# Substitutions in an antibody against Contactin-1

The starting design is an antibody Fv modelled against strands and loops of an Ig-like C2-type domain of human Contactin-1.

Starting design: VH: QVQLVQSGAEVKKPGASVKVSCKGSGYTFTNWPIHWVRQAPGQRLEWIGEIDPKDGKTKYNQKFKGRVTLTVDISASTAYMELSSLRSEDTAVYYCARLYTPRSDEPGPDIWGQGTLVTVSS VL: DVVMTQSPLSLPVTPGEPASISCRSSQSLLNDREINALNWYLQKPGQSPQLLIYGAEFRDSGVPDRFSGSGSGTDFTLKISRVEAEDVGVYYCMQDYDETKTFGQGTKVEIK

Target: PTFEMNPMKKKILAAKGGRVIIECKPKAAPKPKFSWSKGTEWLVNSSRILIWEDGSLEINNITRNDGGIYTCFAENNRGKANSTGTLV

Modelled complex:
């Protein structure tokens, strides 16, 4: 996978209490597996944080503590790549 | 439990060399560069350099004027720092560290070794 | 090399009072991903440094809410809203903008 032409948005703005969807659309064949991190930690699916099959990350009921540097990881049998953005 | 464990304290004479080891465990060693940072008594932290275990690529602080060599032994999950032509001002605690960066191949905590005291005295 | 300058170098505080530490870089730390490449570390007495703040403003996991970071470009601030006894130690800013890393001089926070 590669993000050369399709990097994450550099900054994602969100309002307190709102919802955001962050896209992760690397160029990859075959379709990669997706993982997400915030700062030093892996994100896991929950009622509030959803990692979709297309790679998108959805965060609901946003609080100030959701601010951070987010990274999408994409991997298939040909390799792996990542891209970063900041949620403010 | 990600750990970086360093070799023990060293006492050296001026002009000698020292080699400090840093063994990583609890993570995939090749996924993270190893940084080296020192702290002389009462002084600031000073970055020495880094080595990427994946390809052996190094970056060095120019202040060490080519006196430092960073290496890795991937099979032992161990990084080494060798500092040559030691002077009394090289007396310091030397740390290895896995520093947070957004472009790491995996997320993980910022991890520092316990430090290795190197004393240079005649 | 990017030069990092901290102020003050010594900061005696009374527990429960706020503290503020300034860090200035010789060039902008805002990178091409619009991230301020500045981290804050605390080195408690006898310990290795530990990360507090990344990206100038974001608390690392497990760091108490009383720590906050702000600033952009060349001027950065770490604030402690209510200093506790466990907060004593030396605070460092570090730039991670280019191929090198540079620490500030450190700010020693101690109880007076």
């Amino acid at each position: 996978p590669t993000f050369e032409m399709n990097p994450m948005k550099k900054k994602i703005l969100a309002a307190k209490g709102g919802r955001v969807i962050i896209e992760c659309k690397p160029k990859a064949a075959p379709k990669p597996k997706f993982s997400w991190s915030k700062g030093t930690e892996w994100l896991v699916n929950s009622s509030r944080i959803l990692i979709w099959e297309d790679g998108s990350l959805e965060i609901n009921n946003i609080t100030r503590n959701d601010g951070g540097i987010y990274t999408c990881f994409a991997e298939n049998n040909r390799g792996k790549a990542n891209s970063t953005g900041t949620l403010v | 439990q990600v750990q970086l464990v360093q070799s023990g304290a060293e006492v050296k004479k001026p002009g000698a060399s020292v080699k400090v080891s840093c063994k990583g465990s609890g993570y995939t060693f090749t996924n993270w560069p190893i940084h080296w940072v020192r702290q002389a008594p009462g002084q600031r932290l000073e970055w020495i350099g880094e080595i990427d275990p994946k390809d052996g690529k190094t970056k060095y602080n120019q202040k060490f004027k080519g006196r430092v060599t960073l290496t890795v032994d991937i099979s032992a999950s161990t990084a080494y720092m060798e500092l040559s032509s030691l002077r009394s001002e090289d007396t310091a605690v030397y740390y290895c560290a896995r520093l947070y960066t957004p472009r790491s191949d995996e997320p993980g905590p910022d991890i520092w070794g316990q430090g290795t005291l190197v004393t240079v005295s005649s | 090399d990017v030069v990092m300058t901290q102020s003050p170098l010594s900061l005696p505080v009374t527990p429960g009072e706020p503290a503020s530490i300034s860090c200035r870089s010789s060039q902008s730390l805002l990178n091409d991903r619009e991230i301020n490449a500045l981290n804050w570390y605390l080195q408690k007495p006898g310990q290795s440094p530990q990360l507090l703040i990344y990206g100038a403003e974001f608390r690392d996991s497990g760091v108490p809410d009383r720590f906050s970071g702000s600033g952009s470009g060349t001027d950065f601030t770490l604030k402690i809203s209510r200093v506790e006894a466990e907060d004593v130690g030396v605070y460092y800013c570090m730039q991670d903008y280019d191929e090198t890393k540079t620490f500030g001089q450190g700010t020693k926070v101690e109880i007076k």

All structures and binding changes here are computed predictions, not measurements. Numbering is sequential along each chain.

Heavy-chain CDR-H3 lies across the target's G39–W42 loop and reaches I69 and F73. Light-chain CDR-L1 meets target K10 and K11, while CDR-L2 covers target G67–I69 and hydrogen-bonds to N65, T40 and E41. Each mutant is made from and compared with the template, the best design so far.

## Light-chain R33I

Light-chain R33 in CDR-L1 hydrogen-bonds to the backbone of target M8 and T84 and rests against K10. Does isoleucine weaken or strengthen the association?

Neither, in the prediction, so the template stays. Isoleucine lies against target T84, suggesting that the hydrogen bonds are dispensable.

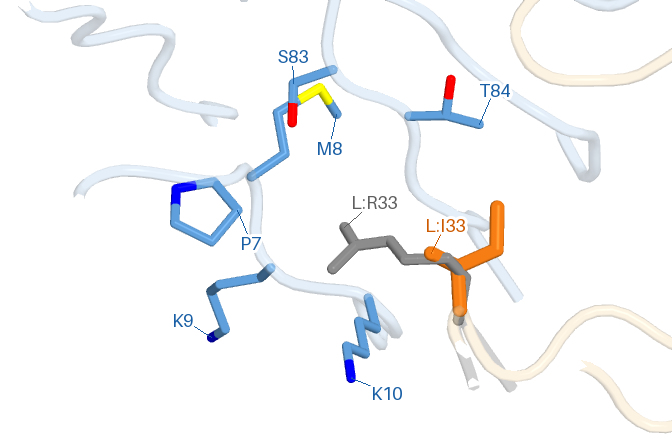
Light-chain R33I, old side chain gray and new orange, with target M8, K10 and T84 in blue. Only one of the repeated predictions is pictured each time, with dashes for its possible hydrogen bonds; some don't hold up in repeat predictions, and the text doesn't count them.

## Light-chain R33Q and Y54R

Light-chain R33 reaches target M8, K10 and T84, and framework Y54 lies against target G39 and I69. Would glutamine and arginine, respectively, make binding worse or better?

Far worse, by prediction, with no reliable pose. Lost aromatic packing may matter, but neither substitution is isolated.

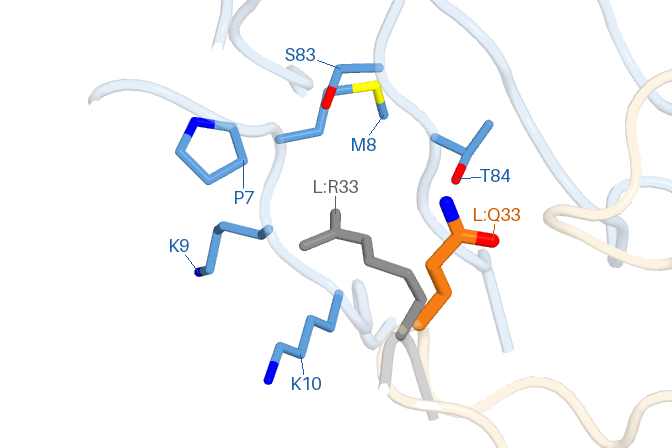
Light-chain R33Q, overlaid on the template's pose near target M8, K10 and T84.

## Heavy-chain D105I and P107H

In CDR-H3, heavy-chain D105 grazes target F73 and N82, while heavy-chain P107 nestles against target S37, T40, E41, W42 and F73. Is binding diminished with isoleucine and histidine in their places?

Yes, predicted binding falls sharply, and placement becomes uncertain. Histidine may fit proline's niche poorly, though either substitution could be responsible.

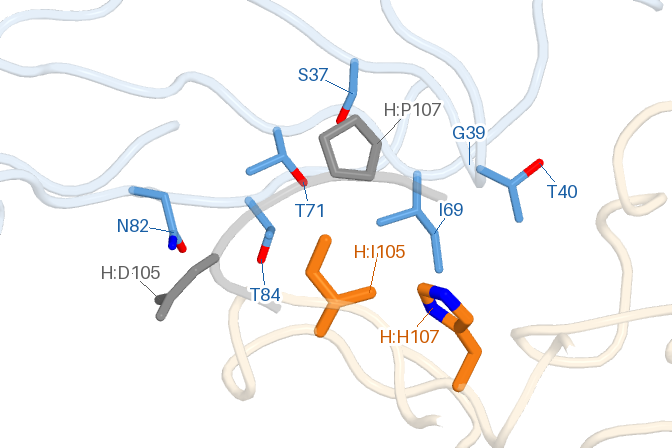
Heavy-chain D105I and P107H, overlaid on the template's pose near target S37, T40 and N82.

## Light-chain E34R

Light-chain E34 in CDR-L1 rests against target K10 and K11. Does arginine leave binding unchanged?

No, computed binding drops steeply, leaving no dependable pose. The two lysines probably repel the new positive charge.

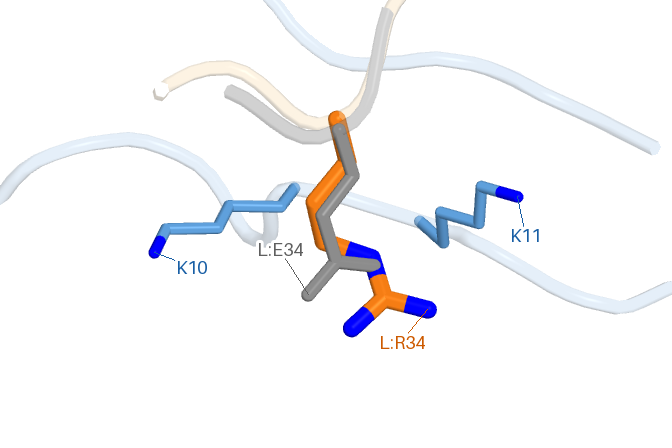
Light-chain E34R, overlaid on the template's pose near target K10 and K11.

## Light-chain R33K and F58M

Light-chain R33 meets target M8, K10 and T84, and F58 in CDR-L2 covers target G67, G68, I69 and T86. What should lysine and methionine there do to binding?

They are expected to weaken it greatly, and the pose is unresolved. Flexible methionine may replace a flat ring poorly, but its effect cannot be separated from lysine's.

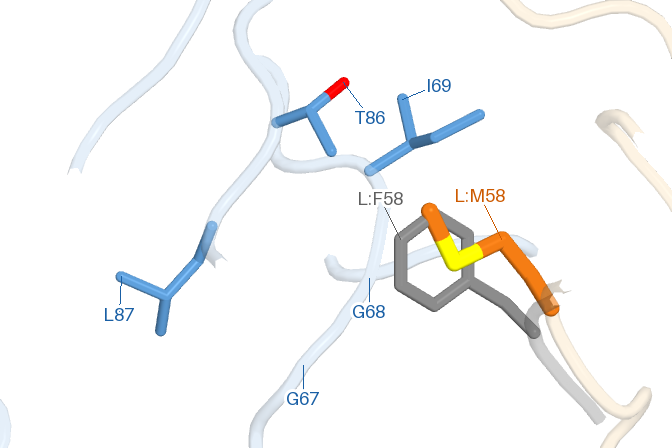
Light-chain F58M with target G67, G68, I69 and T86.

## Light-chain R33N

Does exchanging light-chain R33, hydrogen-bonded to target M8 and T84, for asparagine strengthen, weaken or preserve binding?

It roughly preserves it, by this estimate, and the template stays. Asparagine only brushes target K10, again suggesting that arginine's contacts add little overall.

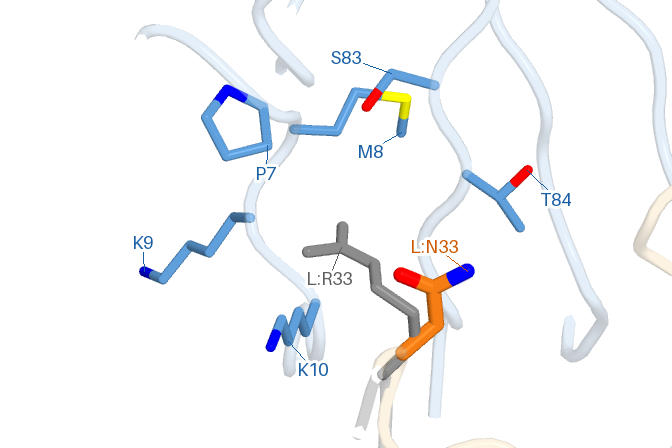
Light-chain R33N with target M8, K10 and T84.

## Heavy-chain Y100T

Heavy-chain Y100 in CDR-H3 leans on target G39 and T40. Does threonine weaken or strengthen the association?

It weakens the predicted association, and no clear pose emerges. Threonine is probably too short to cover this loop.

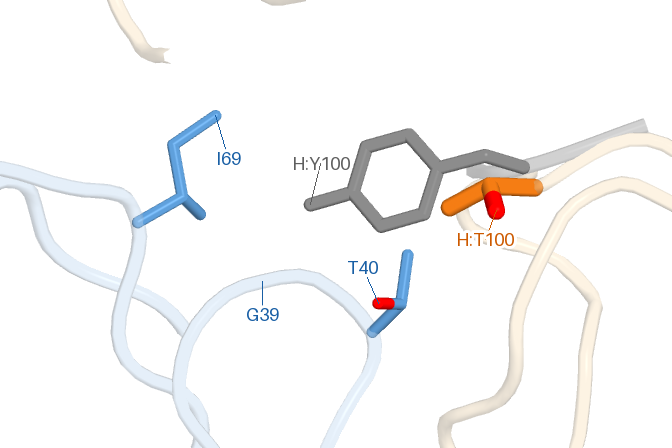
Heavy-chain Y100T with target G39, T40 and I69.

## Heavy-chain P109L

Heavy-chain P109 in CDR-H3 only skims target T40. Would leucine make binding worse or better?

Much worse, in the model, with no trustworthy placement. So slight a contact does not explain this; proline may hold CDR-H3 in shape.

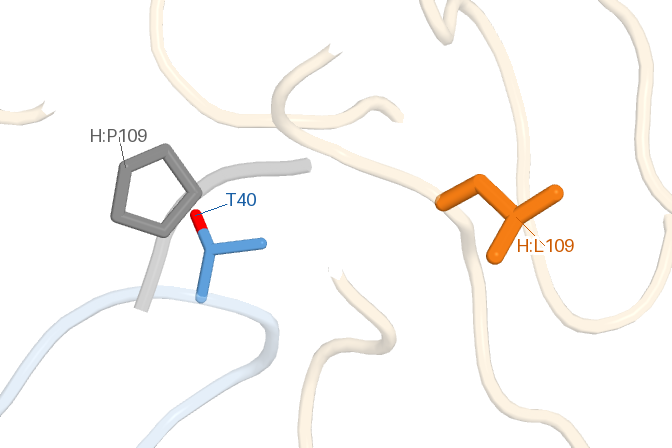
Heavy-chain P109L, overlaid on the template's pose near target T40.

## Light-chain F58W

Light-chain F58 sits on target G67–I69 and T86. Is binding diminished with tryptophan?

Yes, severely by prediction, and the pose is uncertain. The larger ring may not fit so close to the target's backbone.

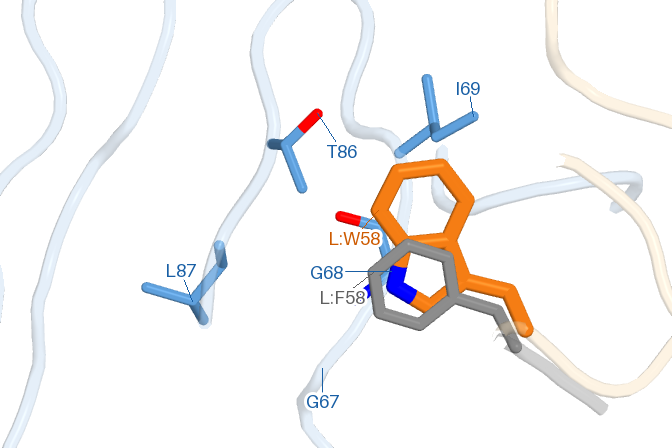
Light-chain F58W, overlaid on the template's pose near target G67–I69 and T86.

## Heavy-chain R103Y

Heavy-chain R103 in CDR-H3 just reaches target N82. Does tyrosine leave binding unchanged?

No, predicted binding goes up, and this mutant becomes the template. Tyrosine grazes target N82 and T84, too lightly to explain the gain. Shedding positive charge near a lysine-bearing surface may help.

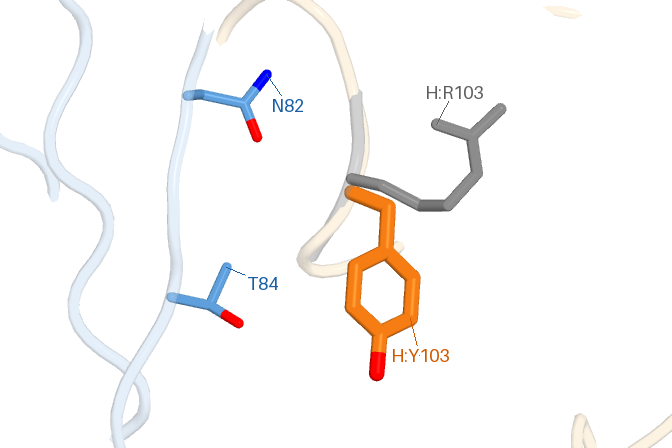
Heavy-chain R103Y with target N82 and T84.

## Heavy-chain G108D

Heavy-chain G108 in CDR-H3 shares a backbone-to-backbone hydrogen bond with target T40. What should aspartate do to binding?

It is expected to weaken it drastically, with no settled pose. A side chain may crowd this close approach or disfavor a backbone shape that glycine allows.

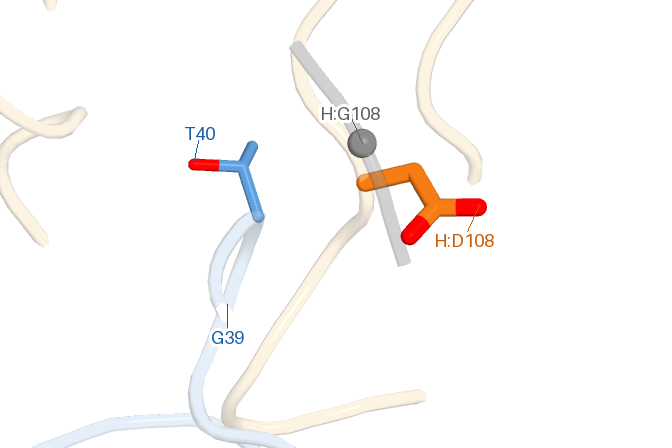
Heavy-chain G108D, overlaid on the template's pose near target G39 and T40.

## Light-chain E34W and F58L

In this template, light-chain E34 touches target K10, and light-chain F58 covers target G67–I69 and T86. Do tryptophan and leucine, respectively, strengthen, weaken or preserve binding?

They weaken it greatly, by this estimate, and the new contacts are uncertain. Losing the negative charge, the flat phenyl ring or both could account for it.

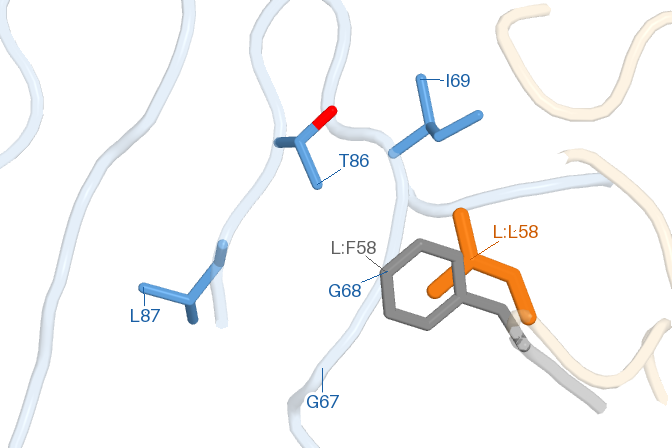
Light-chain F58L, overlaid on the template's pose near target G67–I69 and T86.

## Light-chain Y54N

Light-chain Y54 presses against target G39 and I69. Does asparagine weaken or strengthen the association?

It weakens the modelled association sharply, leaving no convincing pose. Like arginine earlier, asparagine lacks the aromatic face that this nonpolar patch seems to favor.

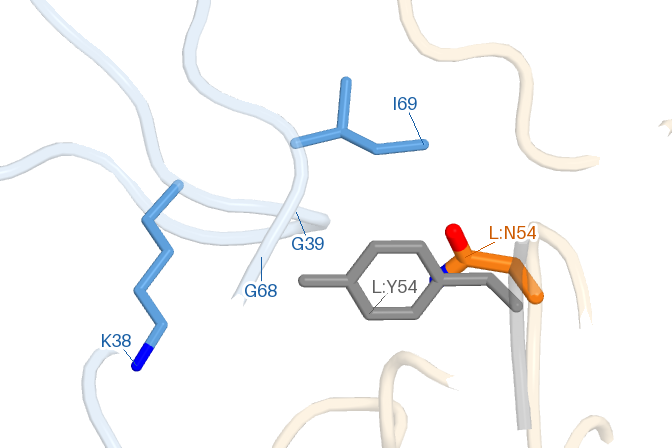
Light-chain Y54N, overlaid on the template's pose near target G39 and I69.

## Light-chain N31D

Light-chain N31 in CDR-L1 makes no lasting target contact. Would aspartate make binding worse or better?

Better, by prediction, and the substitution joins the template. Aspartate has no steady contact either, although heavy-chain Y103 now settles against target T84. Longer-range attraction to target K10 and K11 is one possible reason.

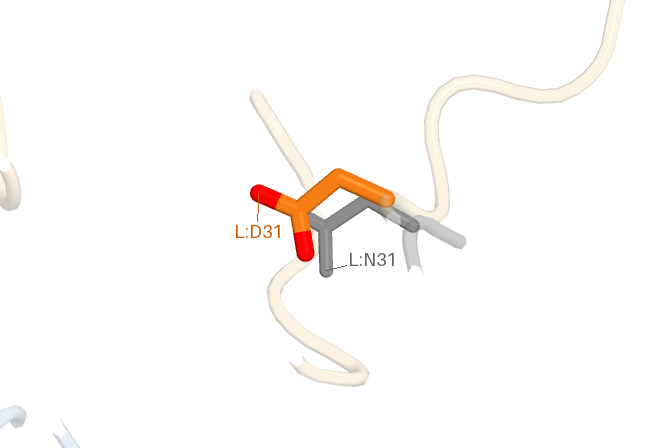
Light-chain N31D, with no target residue close enough to draw.

## Heavy-chain D110S and light-chain D60L

Heavy-chain D110 in CDR-H3 has no stable target contact, while light-chain D60 in CDR-L2 hydrogen-bonds to target T40. Is binding diminished with serine and leucine in their places?

No, predicted binding is enhanced, and both enter the template. Leucine rests against target T40, while light-chain S61 loses its packing against target E41 but keeps their hydrogen bond. Nonpolar contact with threonine or less negative charge near the glutamate may help, but neither substitution is tested alone.

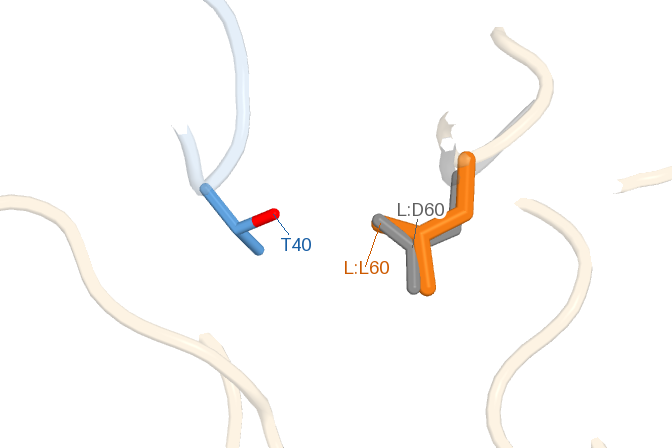
Light-chain D60L with target T40.

## Heavy-chain P107I

Heavy-chain P107 fits among target S37, T40, E41, W42 and F73. Does isoleucine leave binding unchanged?

No, computed binding goes down, although isoleucine touches the same residues. Heavy-chain D105 gains a hydrogen bond to target N82, light-chain I35 gains contact with target T86, and light-chain E34 loses target K11. These shifts do not clearly explain the decline; proline's rigidity may matter.

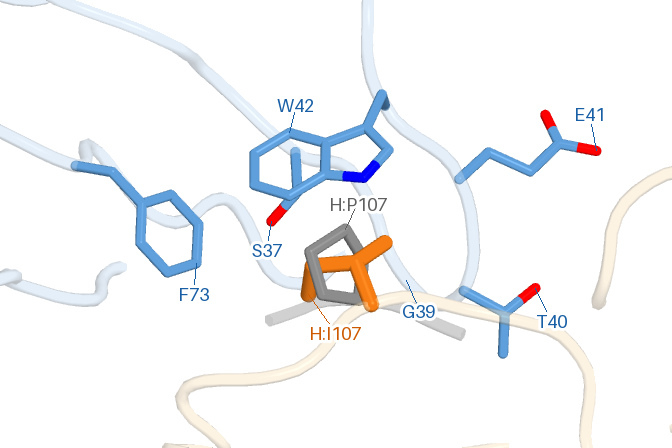
Heavy-chain P107I with target S37, T40, E41, W42 and F73.

## Light-chain F58T

Light-chain F58 still covers target G67–I69 and T86. Does threonine strengthen, weaken or preserve binding?

It weakens it severely, by this estimate, with no reliable placement. A small polar side chain probably cannot cover the flat, glycine-lined patch.

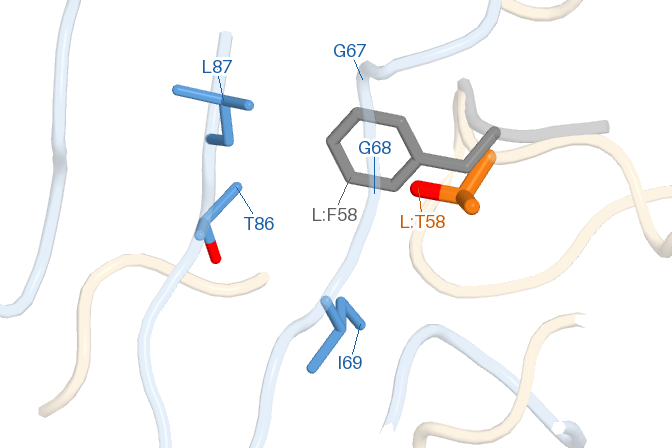
Light-chain F58T, overlaid on the template's pose near target G67–I69 and T86.

## The final design and what the target wants

The best design carries heavy-chain R103Y and D110S with light-chain N31D and D60L. It is predicted to bind far better than the start, and its interface is modelled with moderate confidence.

Final design: VH: QVQLVQSGAEVKKPGASVKVSCKGSGYTFTNWPIHWVRQAPGQRLEWIGEIDPKDGKTKYNQKFKGRVTLTVDISASTAYMELSSLRSEDTAVYYCARLYTPYSDEPGPSIWGQGTLVTVSS VL: DVVMTQSPLSLPVTPGEPASISCRSSQSLLDDREINALNWYLQKPGQSPQLLIYGAEFRLSGVPDRFSGSGSGTDFTLKISRVEAEDVGVYYCMQDYDETKTFGQGTKVEIK

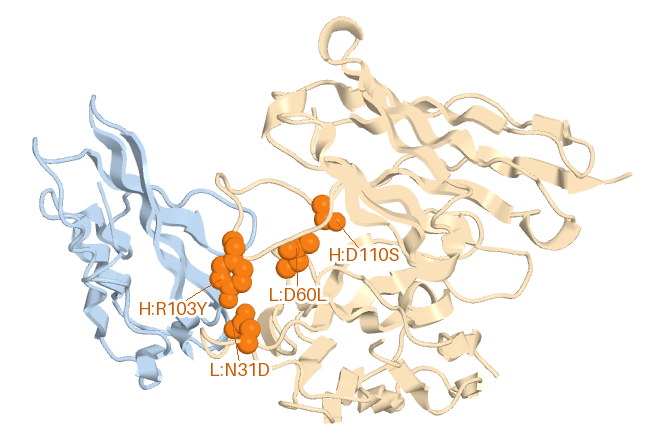
The final complex, target pale blue and binder pale orange, with side chains that differ from the start as orange spheres.

The predictions favor aromatic rings over the target's G39, T40 and G67–I69 surface: heavy-chain Y100 and light-chain Y54 and F58. They also favor heavy-chain P107, G108 and P109, which probably shape CDR-H3 for its backbone hydrogen bond to target T40. Acidic residues suit light-chain 31 and 34, in the loop facing target K10 and K11, and tyrosine suits heavy-chain 103. Light-chain L60 and heavy-chain S110 are favored as a pair, while light-chain 33 tolerates isoleucine or asparagine.

The predictions argue against shrinking those aromatic side chains, enlarging light-chain F58, replacing the heavy-chain proline–glycine–proline stretch, or placing a positive charge at light-chain 34.